Side-chain swaps in a nanobody against MutT

The target was the 8-oxo-dGTP pyrophosphatase MutT from Gammaproteobacteria: MSDSAAIRPAATLVLLREANGQIETLLLRRLSKSGRGAWVFPGGVVEPQDGGDADEENSARAAAVRETHEEAGITVAQESLQFISHWTTPDAPEVSKKRFSTWFFLSDQPVGEIEVDKVEIDAYRWCVPADVIAEHQAGELKMLPPTLVTLTELAACESIEDAKAFYKSRTVPYIEPRMATADDKICMLYAGDAGYEATDGTAAGARNRCWLEGHYWRYDFTG

The starting nanobody, numbered sequentially: QVQLVESGGRLVQTGGSLRLSCAASGDIRRIFNMGWFRQAPGKEREFVAAINVVYDFEYYADSVAGRFTISRDNAKNTVALQMNSLKPEDTAIYYCAASRSPSVKTGYDYWGQGTQVTVSS

Backbone model:
Amino acid sequence: MSDSAAIRPAATLVLLREANGQIETLLLRRLSKSGRGAWVFPGGVVEPQDGGDADEENSARAAAVRETHEEAGITVAQESLQFISHWTTPDAPEVSKKRFSTWFFLSDQPVGEIEVDKVEIDAYRWCVPADVIAEHQAGELKMLPPTLVTLTELAACESIEDAKAFYKSRTVPYIEPRMATADDKICMLYAGDAGYEATDGTAAGARNRCWLEGHYWRYDFTG
Amino acid sequence: QVQLVESGGRLVQTGGSLRLSCAASGDIRRIFNMGWFRQAPGKEREFVAAINVVYDFEYYADSVAGRFTISRDNAKNTVALQMNSLKPEDTAIYYCAASRSPSVKTGYDYWGQGTQVTVSS
């Protein structure tokens, strides 16, 4: 194990609303030195003020609420948050020099008008999930696999009630991606993919993976 | 057209370190990967490392993993290869390359003229 690979707890809040008969979710664009900022859900690292180590999930809930307010000016009651997934950055410096253990929460009860902090965030957008996925694939919008996978799940839901029921009905996944290659392309494998246990991108069978297609990620899921 | 210019190749001692740089110019908007390849005397050119210029995702040949680090300068259009713990086997001409393909090791369309790295005993 590398001494530089400490895992930091983090939290992300997936905010939903309905507009014009469709689910919309809030994405924020982070500032980037390269000029190609990624669109993400509100969120950030858990800080000492969020409640300490006694209950990591509860501290992450507090962090999600605090970060949403700091980044977007939106107030959300902590008790409205539903835990929907957990993502751990792979132990692969090729993917990221920093590792996070991130709790993802869902809420449909935002209060207030959006006001981005302009320090870390330079844009916001209420998005229809399928539309923003298409923009990503067209190279118009940068996003990372956890965002893409979550948007893909939301795109399959017809309403907020459907989304809440979907996430409530499943065992909350703890996703630990594994990096592999196949056909000379990089892919990130998730549990359920035929190649996951052996970290073998060429294994035939069920798919649950993201492919790096140059300028965008493509989520490949067949159940 | 994309032009690639390498710099930094020189003579170094075994165990030493060296940093190569590659400046890209021209129509770089369609470049997805930039990488380093090397060719030792009497051998075929081989892949060394690549970086995706959108997401900064890195990939390394097994022979250099843990010793070499590829990086992209935030000023853009510059890719560097930091080479540590150099061995005589690392002696080669190092080429910068750029690809319009998502493929990591193949499909490189543009090549620099190369820079010589020599690792002495």

Every structure and outcome here came from a prediction model, and none was measured.

The first candidate carried F32→L in CDR1, with N52→D and E58→V in CDR2. F32 had rested on the target's G214 and H215, N52 had hydrogen-bonded to G214's backbone, and E58 had paired backbones with its E94. The predicted consequence for complex formation was a large loss. L32 kept its neighbours, but D52 and V58 lost their hydrogen bonds, which probably helped hold CDR2 in place.

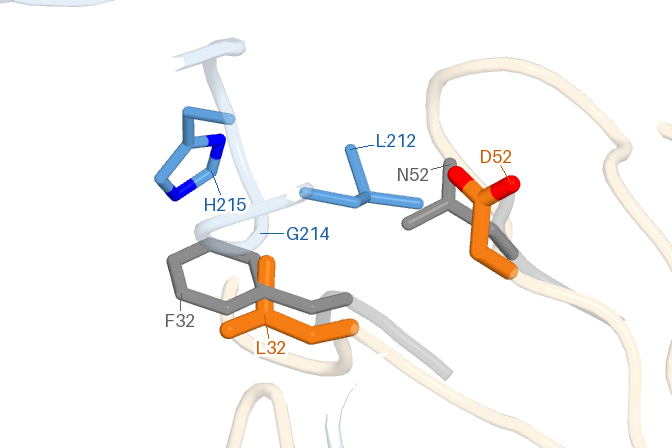
F32→L and N52→D near the target's L212, G214 and H215, with old side chains gray, new ones orange and target residues blue. The close-ups each come from a single predicted structure, whose polar contacts are dashed; the discussion ignores those that don't recur across predictions.

Next came F32→T with V54→Y, where V54 had touched the target's H215 and bonded to K142 through its backbone. With these swaps, the modelled complex was about as stable as before. T32 let go of H215, while Y54 added packing against R36 and K142, so the changes may have cancelled.

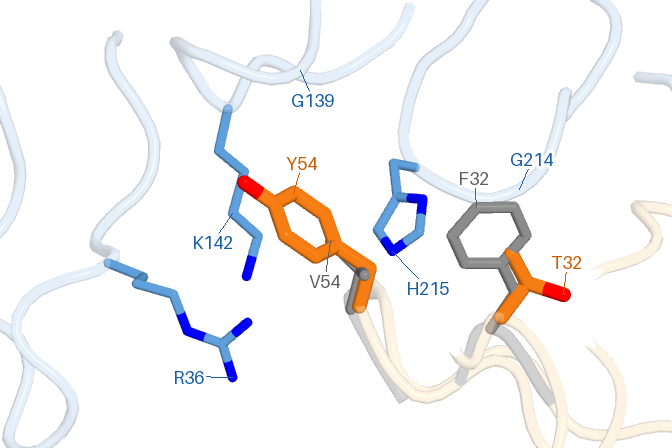
V54→Y and F32→T beside the target's R36, K142, G214 and H215.

Y55→H and F57→I in CDR2 came with S103→T in CDR3. Y55 had nestled among the target's K142, L144, L212, H215 and W217, F57 had covered a greasy patch including V95, I186 and M188, and S103 had touched D184. Compared with the running best, predicted affinity fell sharply. The model could not place the binder reliably, perhaps because the smaller CDR2 side chains left hydrophobic surface unfilled.

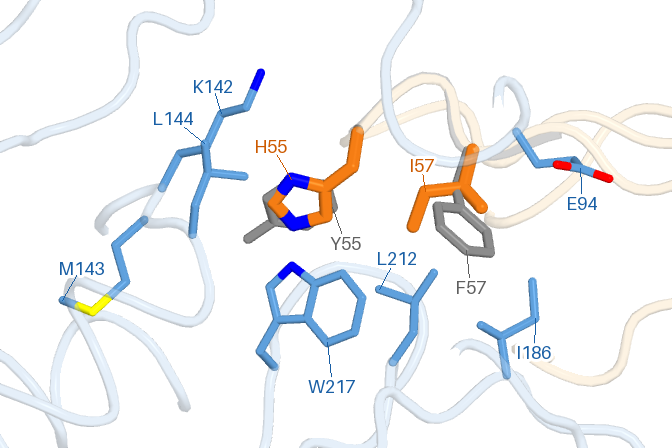
Y55→H and F57→I overlaid on the earlier pose, near the target's L144, I186, L212 and W217.

The next candidate combined V54→D, beside the target's H215, and E58→A, against its E94, with V104→L in CDR3. V104 had touched the target's I186 and bonded to D184 through its backbone. The computed result was a gain, making this the running best. D54 formed a salt bridge with R36 and a hydrogen bond with H215, A58 kept the backbone pairing while removing an acid beside E94, and L104 spread onto D184 and K185. Any of these could have helped.

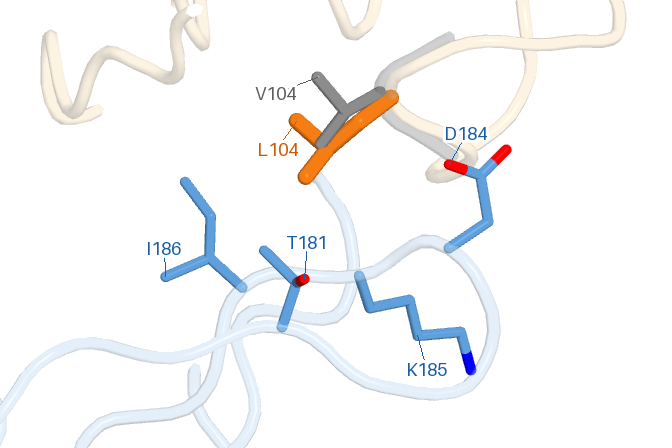
V104→L against the target's D184, K185 and I186.

N52→E and Y55→E then replaced the residues bonded to the backbones of the target's G214 and M143, respectively. With them, the complex was predicted to be far less stable. No dependable pose emerged. Both positions had packed against the target's L212, a likely poor setting for carboxylates.

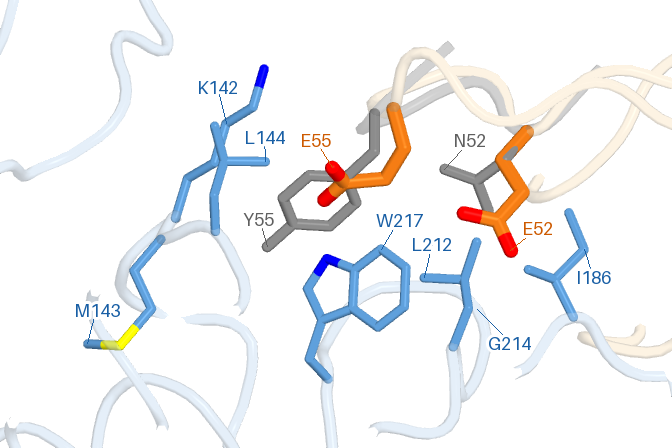
Y55→E and N52→E overlaid on the earlier pose, near the target's M143, L212, G214 and W217.

In I31→V and P102→M, the old CDR1 residue had only grazed the target's H215, and the CDR3 proline had leaned on its E213. Against the running best, this candidate lost predicted affinity. The new residues had the same partners, so contacts did not explain the drop, though the proline may have been stiffening its loop.

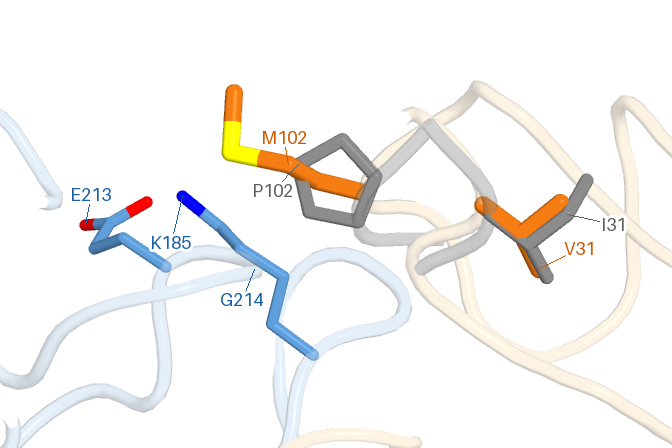
P102→M and I31→V with the target's K185, E213 and G214.

F32→Y, at the target's G214 and H215, was joined by Y55→F and L104→P. Y55 had bonded to the target's M143, and L104 to its D184. The modelled effect on the complex was a large loss. Y32 kept its partners and F55 still packed widely, but without a hydroxyl it lost the M143 bond. P104, lacking an amide hydrogen, nearly left the surface, and the binder's K105 and T106 lost their backbone bonds to D184. Missing hydrogen bonds were a plausible cause.

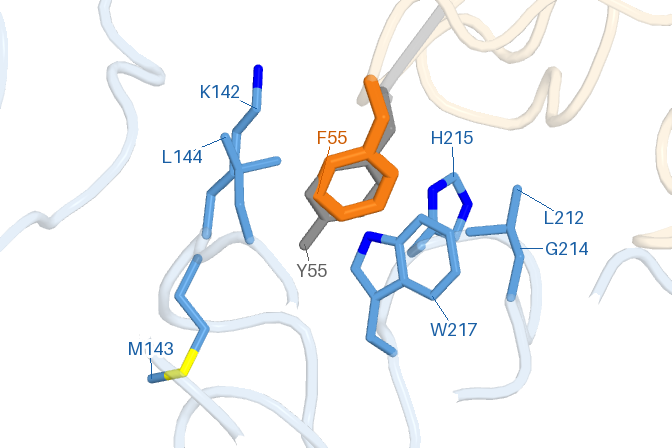
Y55→F among the target's K142, M143, L144, L212 and W217.

D54→I replaced the partner of the target's R36, while S103→L and L104→V changed residues lying on its D184. With these, the computed complex was less stable. L103 added contact with K185 and V104 kept the leucine's partners, but I54 could make neither the salt bridge nor the side-chain bond to H215. That seemed the likeliest cost.

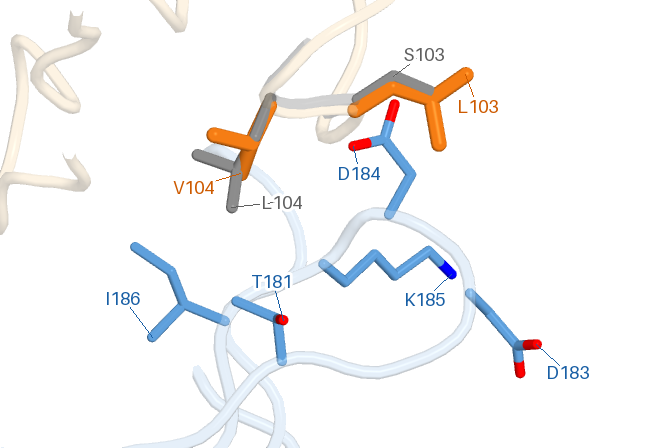
L104→V and S103→L along the target's D183, D184, K185 and I186.

N52→W, D54→N and D56→R all fell in CDR2, where the old residues had, respectively, bonded to the target's G214, paired with R36 and brushed E94. Relative to the running best, predicted affinity was far lower. The pose was too uncertain to read, but tryptophan may have crowded position 52, and the loop had traded two acids for a positive charge near R36 and K142.

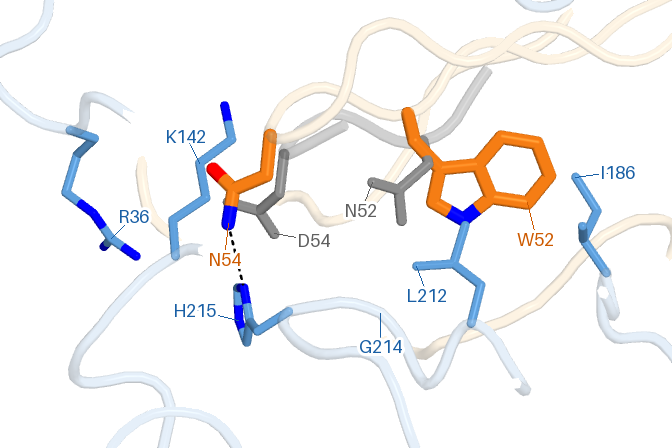
D54→N and N52→W near the target's R36, K142, L212 and G214.

Another candidate tried N52→H and D54→W, again at the contacts with the target's G214 and R36. The predicted consequence was a heavy loss. H52 kept the G214 bond, so that bond alone was not enough. W54 packed on R36 and K142 but gave up the salt bridge, and the binder's R72 now sat close to R36. Charge repulsion or crowding may have been responsible.

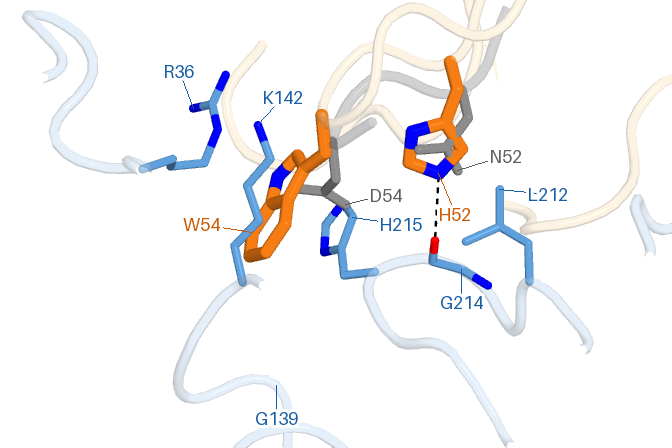
D54→W and N52→H beside the target's R36, K142, G214 and H215.

F32→M, facing the target's G214 and H215, was paired with L104→D, where leucine had covered D184, K185 and I186. Given these swaps, the modelled complex was much less stable. M32 held the same contacts. D104 kept the backbone pairing but lost K185 and I186 and put its charge beside the target's D184, probably a repulsive arrangement.

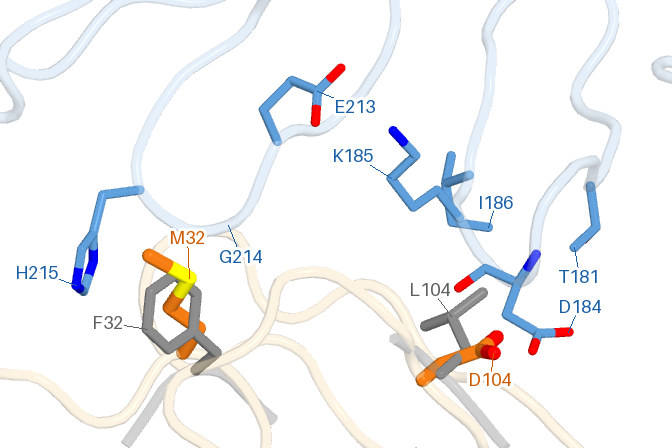
L104→D and F32→M with the target's D184, K185, I186, G214 and H215.

F32→Q and Y55→A removed the rings lying on the target's G214 and H215 and against its L144, L212 and W217, respectively. Next to the running best, this binder showed a steep fall in predicted affinity. The model found no convincing placement, most plausibly because alanine left the tyrosine's pocket empty.

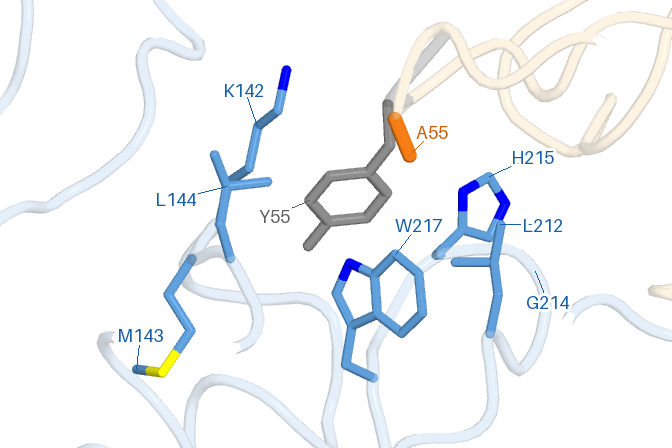
Y55→A amid the target's M143, L144, L212 and W217.

F57→M came with S103→K. In the running best, F57 touched the target's V95, I186, M188 and W217, and S103 touched D184. The computed effect was a gain, and both swaps were carried forward. M57 exchanged M188 for M179 and L212, while K103 hydrogen-bonded to D183's backbone. A flexible hydrophobe may have fitted the patch better, and lysine probably suited the acidic loop, though neither was tested alone.

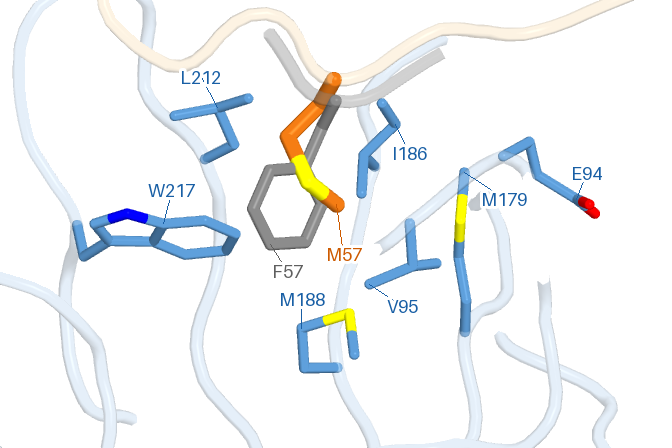
F57→M against the target's V95, M179, I186, L212 and W217.

F32→V, at the target's G214 and H215, accompanied K105→T, where lysine had touched D184 and bonded to it through the backbone. With these, the complex was predicted to be more stable, and this became the running best. V32 kept both neighbours, and the binder's R29 gained a backbone bond to H215. T105 added a side-chain hydrogen bond to D184, suggesting that a short hydroxyl reached this aspartate better than a long lysine.

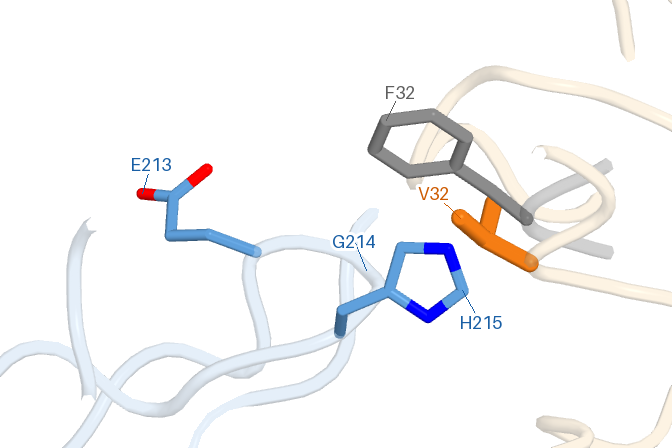
F32→V beside the target's E213, G214 and H215.

D56→Y and A58→S both faced the target's E94, which D56 had skimmed and A58 had held by backbone pairing. Compared with the running best, predicted affinity was essentially unchanged, and neither was kept. Y56 hardly made contact and S58 preserved the pairing, so these side chains apparently contributed little.

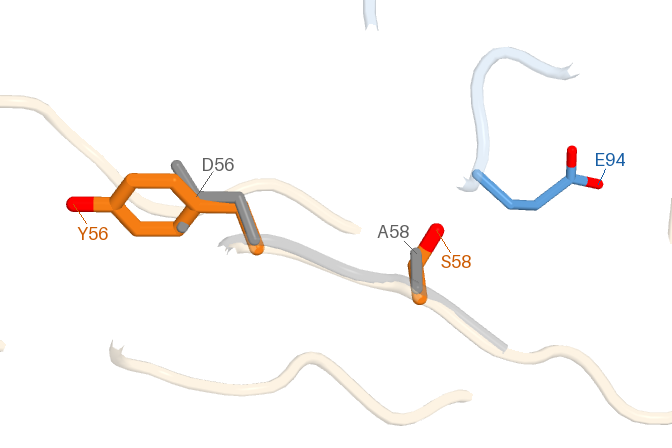
A58→S and D56→Y next to the target's E94.

The best design overall carried F32→V, V54→D, F57→M, E58→A, S103→K, V104→L and K105→T. Its modelled interface was confident, and it was predicted to bind far better than the start.

Its sequence: QVQLVESGGRLVQTGGSLRLSCAASGDIRRIVNMGWFRQAPGKEREFVAAINVDYDMAYYADSVAGRFTISRDNAKNTVALQMNSLKPEDTAIYYCAASRSPKLTTGYDYWGQGTQVTVSS

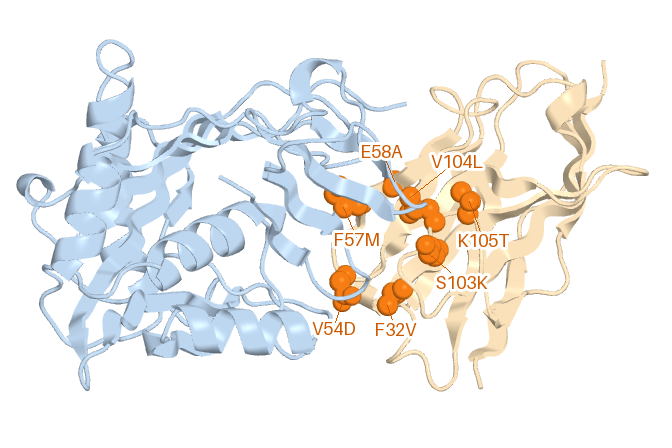
The final complex, with the target pale blue, the binder pale orange and changed side chains as orange spheres.

Bearing in mind that swaps always came in groups, the predictions favored a CDR2 built around N52 and Y55, packing on the target's L212 and bonding to the backbones of G214 and M143, respectively. Every candidate replacing either fared far worse. They favored a flexible hydrophobe at binder position 57 for the patch around the target's I186, a small residue at 58 that preserved pairing with E94, and valine at 32 against G214 and H215. Aspartate at 54 bonded to the target's H215, although its R36 salt bridge was absent from the final model.

In CDR3, the predictions favored keeping P102, with lysine at 103 for a salt bridge to the target's D183, an aliphatic residue at 104 over I186, and threonines at 105 and 106 bonding to D184. They argued against acids at 52, 55 or 104, shrinking Y55 or removing its hydroxyl, and a proline at 104 that would break the backbone pairing with D184.